Interviewer: The target is a RusA family crossover junction endodeoxyribonuclease from Nocardiaceae, possibly one domain of it, and the binder is a nanobody.

Target sequence: MTRSGTTYTLDIPHERPPMTANDQRRATWPQVRVAKSRTASDVAWMARQAKLQPIPGPVRVTVTWWAPNARRRDPDCLGPWCKAALDALVSCGVLVDDSSRFVLSVTQEIRLDRENPRITITLEPEEGDHA

Starting nanobody: QVQLQESGGGLVQAGGSLRLSCAASEHSGILPIAGWFRQAPGKEREFVAAIRLDDGGTYYADSVKGRFTISRDNAKRTQYLQMSSLKPEDTAVYYCAALYLDISGGRRRDDFYWGQGTQVTVSS

The two are predicted to dock like this:
Amino acid sequence: MTRSGTTYTLDIPHERPPMTANDQRRATWPQVRVAKSRTASDVAWMARQAKLQPIPGPVRVTVTWWAPNARRRDPDCLGPWCKAALDALVSCGVLVDDSSRFVLSVTQEIRLDRENPRITITLEPEEGDHA
Amino acid sequence: QVQLQESGGGLVQAGGSLRLSCAASEHSGILPIAGWFRQAPGKEREFVAAIRLDDGGTYYADSVKGRFTISRDNAKRTQYLQMSSLKPEDTAVYYCAALYLDISGGRRRDDFYWGQGTQVTVSS
């Protein structure tokens, strides 16, 4: 199976992140672990479901929360989600690692989608030293 | 290592029903998600259904929504796929799948396991 273009997109069925950055500041350690595990497991599963192949070189990552309403939100509320998602992509073999050598940037966005709220991960491979 | 064993496949007429089962061997890891994929001749393996074990949330491919139901019996380490209103295009080898977590030593490792497959054939 072939993916079109050089950009890969995963749709994660999270209407909202299990834990925002504000939530994490007030959470117990077990609560943080549960939220991180939920995100990581869903990302790993969806990567396999989408047949996402290993990406050997560096990428630029965009994480977009398609929020269910127009409620005001801080754009960096996705920090814990992004970290768990990147860790999952490494642990399931999509990314080599999540260091700055392989993850060149992480852009976090919030947009509105009342009909299909979700969080998407877009991976854009870059030309590397070995490409 | 986890071993997954499917059962319940067979030949059925269009409009009929089957229930597939997938039993897992004993395993000390955590099972967050289990599901089913299928592969028809000459086609790539495709997602069918999944169940998240912490809250029971389910996902379905559009082609099977309303006709298939996934469920899980944790005590028996078994997931089920109830297939109803079967069509000839549902003919495939069905594979159960499971994602297991190993977080020993503080590092997460995700292990994805497949069963051997069970044939489902739907005749006109």
């Amino acid at each position: 199976m072939t993916r079109s273009g050089t950009t890969y997109t995963l749709d994660i069925p999270h209407e909202r992140p299990p834990m925002t950055a504000n939530d994490q500041r007030r959470a117990t350690w077990p609560q943080v672990r549960v939220a991180k595990s939920r995100t990581a497991s869903d990302v790993a599963w969806m990567a396999r479901q989408a047949k996402l192949q290993p990406i050997p070189g560096p990428v630029r990552v965009t994480v977009t929360w398609w929020a269910p309403n127009a409620r005001r939100r801080d754009p960096d509320c996705l920090g814990p989600w992004c970290k768990a998602a990147l860790d999952a992509l490494v642990s399931c073999g999509v990314l080599v690692d999540d260091s700055s050598r392989f993850v060149l940037s992480v852009t976090q966005e919030i947009r509105l989608d009342r009909e299909n709220p979700r969080i998407t991960i877009t991976l854009e491979p870059e030309e590397g030293d070995h490409a | 290592q986890v071993q997954l064993q499917e059962s319940g496949g067979g030949l059925v007429q269009a409009g009929g029903s089957l229930r597939l089962s997938c039993a897992a061997s004993e395993h000390s890891g955590i099972l967050p998600i289990a599901g089913w994929f299928r592969q028809a001749p000459g086609k790539e393996r495709e997602f069918v259904a999944a169940i998240r074990l912490d809250d029971g949330g389910t996902y379905y491919a559009d082609s099977v929504k309303g006709r298939f139901t996934i469920s899980r019996d944790n005590a028996k380490r078994t997931q089920y796929l109830q297939m109803s209103s079967l069509k000839p295009e549902d003919t495939a080898v069905y594979y159960c799948a499971a994602l297991y977590l190993d977080i020993s030593g503080g590092r997460r490792r995700d292990d994805f396991y497949w069963g051997q497959g069970t044939q489902v054939t739907v005749s006109s």

Where do they meet?

Designer: Mostly on a helical stretch of the target that includes R38, S41, D42, A44, W45, R48 and Q49, with S91 and loop residues P13 and K51 around it. Numbering runs sequentially along each chain, without an antibody scheme. Every structure and effect on binding here comes from computation, not experiment.

Interviewer: Does P32S, in the nanobody's CDR1, reduce binding?

Designer: No, predicted binding holds. Proline rests against target S41, whereas serine hydrogen-bonds to it, apparently an even trade. The starting design stays.

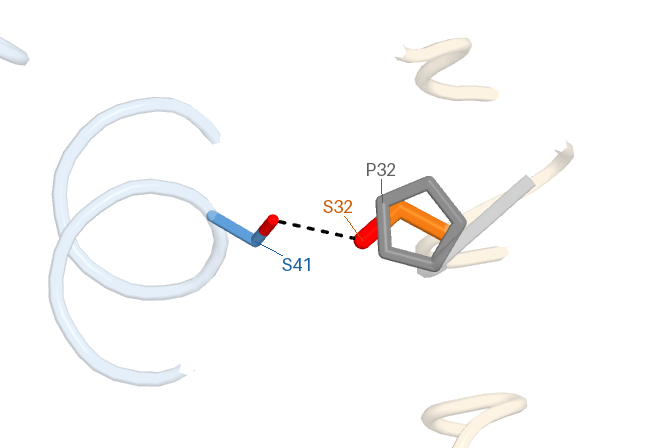
P32S beside target S41, with the old side chain gray, the new one orange and target residues blue. Only one of the repeated predictions is pictured each time, with dashes for its possible hydrogen bonds; the description keeps to bonds found in a majority of the models.

Interviewer: What consequence does F112I have?

Designer: Predicted binding becomes much weaker. In CDR3, F112 lies against target W45 and R48, and with isoleucine the complex cannot be placed reliably. A flat ring probably covers the indole and arginine better than a short, branched chain.

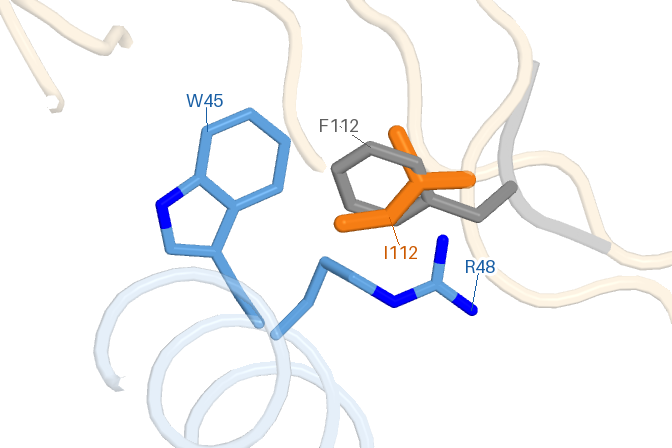
F112I overlaid on the earlier pose, with target W45 and R48.

Interviewer: Is G29S+R108K an upgrade?

Designer: No, it's a large predicted downgrade, with no dependable pose. G29 in CDR1 has no steady target contact, while R108 in CDR3 touches target A40 and hydrogen-bonds to S41. Lysine may not reproduce that, or the loop may need glycine's flexibility. The effects can't be separated.

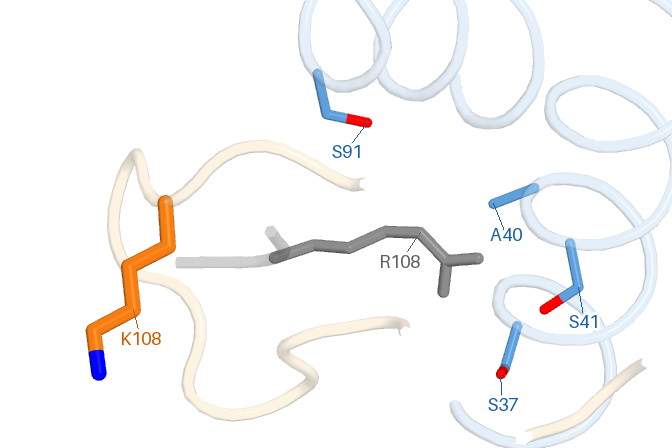
R108K overlaid on the earlier pose, near target A40, S41 and S91.

Interviewer: What happens to affinity with I33L?

Designer: Predicted affinity falls sharply, and the binding position becomes uncertain. I33 in CDR1 fits against target S41, D42 and W45. Leucine is the same size but branches farther out, so shape seems to matter beyond hydrophobicity.

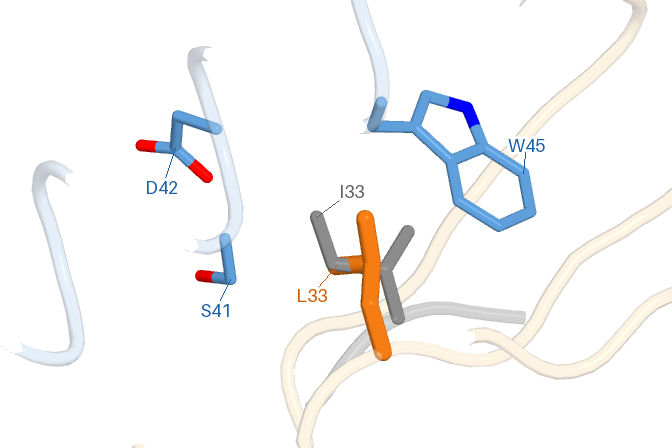
I33L with target S41, D42 and W45.

Interviewer: Identify the impact of D110K.

Designer: Modelled binding strength decreases greatly. D110 in CDR3 hydrogen-bonds to target S91, and the lysine variant finds no convincing pose. A positive charge may be unwelcome near target R48.

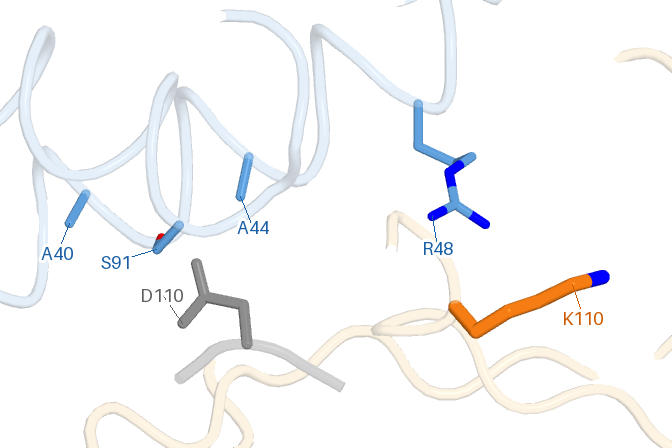
D110K overlaid on the earlier pose, near target A44, R48 and S91.

Interviewer: What's the likely effect of R52A?

Designer: A large predicted loss. R52 in CDR2 forms a salt bridge with target D42 and lies against R38, despite their like charges. Alanine offers neither the charge nor the reach, which may be why no reliable complex emerges.

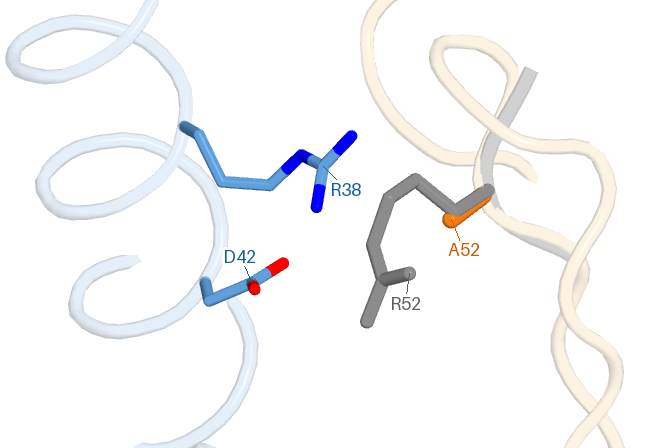
R52A overlaid on the earlier pose, with target R38 and D42.

Interviewer: Does I33V+R52K+Y59R+F112I reduce binding?

Designer: Yes, predicted binding drops heavily, leaving the pose unresolved. Valine shortens the side chain against target W45, lysine changes D42's salt-bridge partner, and arginine replaces a CDR2 ring touching target P13 and M46. Since F112I is very damaging alone, this says little about the others. The starting design remains the best design so far.

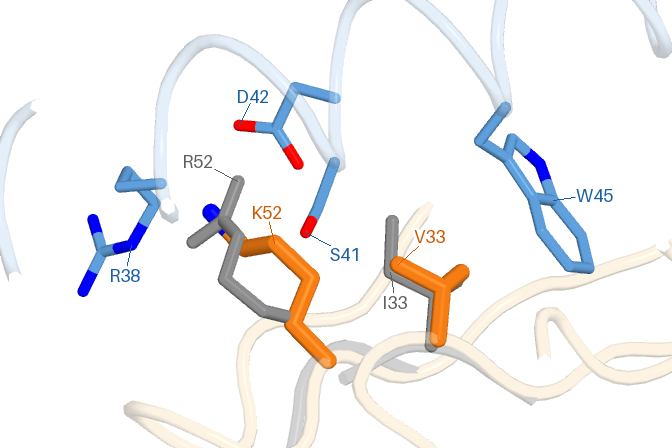
I33V and R52K overlaid on the earlier pose, with target R38, S41, D42 and W45.

Interviewer: What consequence does D110Y have?

Designer: Predicted binding becomes stronger. Where aspartate hydrogen-bonds to target S91, tyrosine spreads across A40, S41, A44, S91 and C92, and its backbone bonds to the backbone of S91. These small residues seem to leave room for a ring, a cover that flexible, charged lysine presumably cannot supply. The gain comes despite framework residues E44 and R45 losing target K51, and F47 losing Q49. D110Y is carried forward.

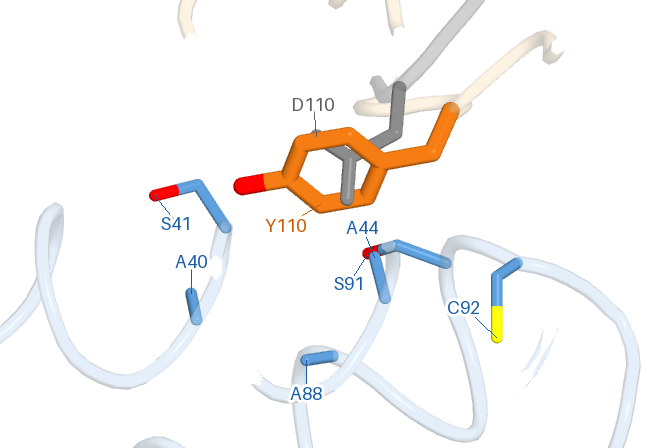
D110Y with target A40, S41, A44, S91 and C92.

Interviewer: Is L99S an upgrade on that design?

Designer: No, it's a steep predicted downgrade. L99 in CDR3 nestles against target S41, A44 and W45, and serine keeps only W45. Nanobody Y59 picks up contact with target P13, but that apparently cannot offset losing a central hydrophobic side chain.

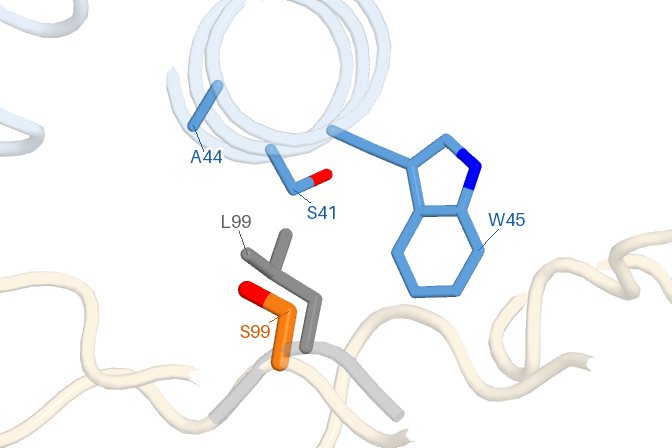
L99S with target S41, A44 and W45.

Interviewer: What happens to affinity with R52F?

Designer: Computed affinity falls a long way, and no trustworthy pose remains. Phenylalanine has bulk but cannot replace arginine's salt bridge to target D42. Together with the alanine result, that suggests the charge pairing matters.

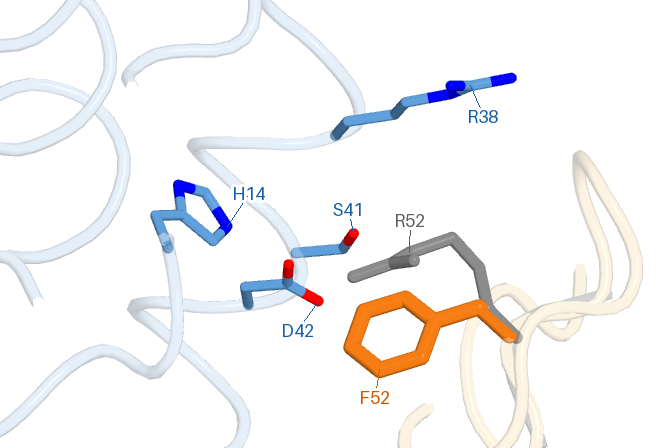
R52F overlaid on the earlier pose, near target R38 and D42.

Interviewer: Identify the impact of R108E+D111N, both in CDR3.

Designer: Predicted binding strength increases. R108 by now makes a backbone hydrogen bond to target S91, whereas glutamate only grazes it. Position 111 has no steady contact either way. Farther off, nanobody E44 regains its salt bridge to target K51, R45 its backbone bond to K51, and F47 its contact with Q49. Those may account for the gain, but the local contacts don't, and neither substitution can claim it alone. Both are kept.

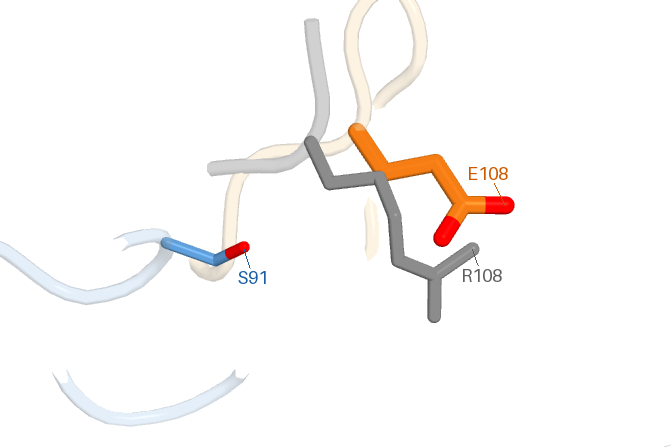
R108E beside target S91.

Interviewer: What's the likely effect of L99I?

Designer: A major predicted loss. Isoleucine keeps target A44 and W45 but misses S41, and nanobody Y110 loses A44, C92 and its backbone bond to S91. New contacts, including a salt bridge from nanobody E108 to target K36, don't compensate. Like serine, isoleucine seems unable to fill the space as leucine does.

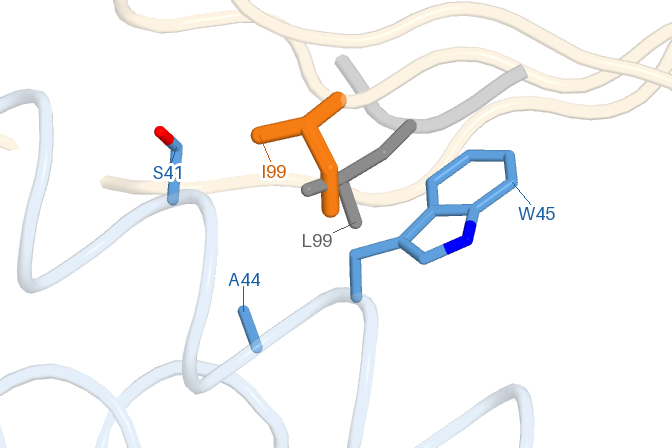
L99I with target S41, A44 and W45.

Interviewer: Does A97D+F112M reduce binding?

Designer: Yes, by a wide margin in the prediction. At the base of CDR3, A97 only brushes target W45, while aspartate presses against it and hydrogen-bonds to Q49. Methionine keeps the ring's partners, target W45 and R48, and adds Q49. However, the framework contacts from E44, R45 and F47 vanish. Burying a charge or losing the ring could be responsible, so new contacts alone don't make a better interface.

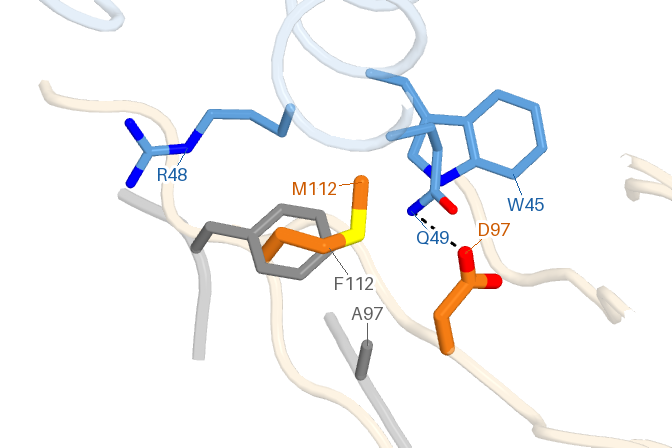
A97D and F112M with target W45, R48 and Q49.

Interviewer: What consequence does P32S+L53I+G57I+D102E have?

Designer: Predicted binding becomes stronger, and this is now the best design so far. Serine 32 has only a faint contact with target S41, where proline rested against it. Positions 53 and 57 in CDR2 and 102 in CDR3 make no steady contact before or after. Yet nanobody R52 now nestles against target D42, and D54 and D55 against their salt-bridge partner, target R38. CDR2 may be settling more snugly. P32S alone was neutral in the starting design, and no substitution can be singled out.

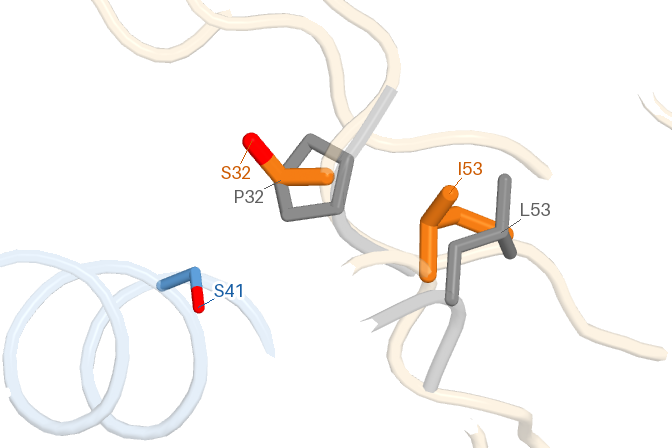
P32S and L53I, with target S41.

Interviewer: Is G35S+Y59I+A97G+R109Y an upgrade?

Designer: No, it's a severe predicted downgrade, without a credible pose. Y59 touches target P13 and at this stage hydrogen-bonds to D42, which isoleucine's side chain cannot do. G35 in CDR1 and A97 skim target W45, and R109 in CDR3 skims S91. Losing the tyrosine is a plausible cause, but any of these could contribute.

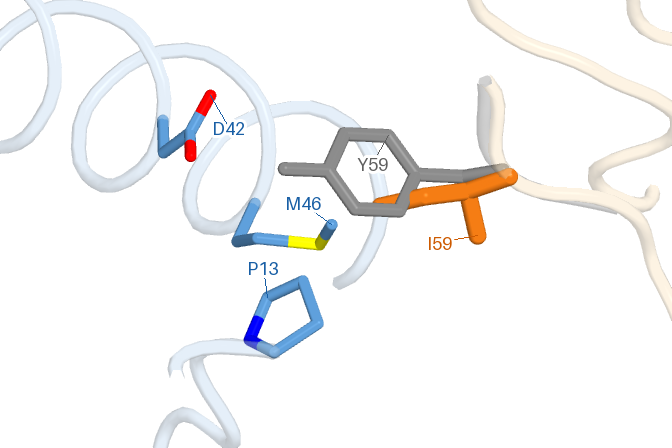
Y59I overlaid on the earlier pose, with target P13, D42 and M46.

Interviewer: Which design comes out best overall?

Designer: The one carrying P32S+L53I+G57I+D102E+R108E+D110Y+D111N. It is predicted to bind far better than the start, with a confidently modelled interface.

Final nanobody: QVQLQESGGGLVQAGGSLRLSCAASEHSGILSIAGWFRQAPGKEREFVAAIRIDDGITYYADSVKGRFTISRDNAKRTQYLQMSSLKPEDTAVYYCAALYLEISGGRERYNFYWGQGTQVTVSS

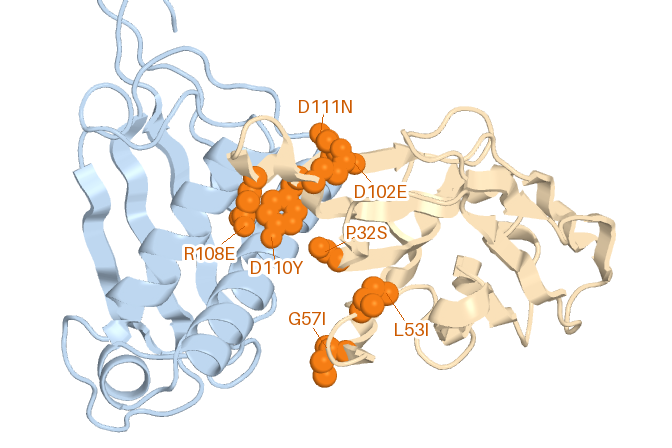
The final complex, with the target pale blue, the nanobody pale orange and side chains that differ from the start as orange spheres.

Interviewer: What does this target want from a binder?

Designer: The predictions favor closely fitted hydrophobic side chains around target W45: isoleucine at nanobody position 33, leucine at 99 and phenylalanine at 112, supported by F37 and A50. They favor tyrosine at 110, covering the small residues from target A40 to A44 along with S91 and C92.

Around that core, they favor matched charges, with nanobody R52 on target D42, and D54 and D55 on target R38. The best design also keeps Y59 on target P13 and D42, and framework contacts with Q49 and K51, though their individual value is untested.

They disfavor lysine at 110, alanine or phenylalanine at 52, serine at 99, isoleucine at 112, and even swapping leucine and isoleucine at 33 or 99. Positions at the rim or off the interface appear to offer more freedom, though gains there come only in combinations.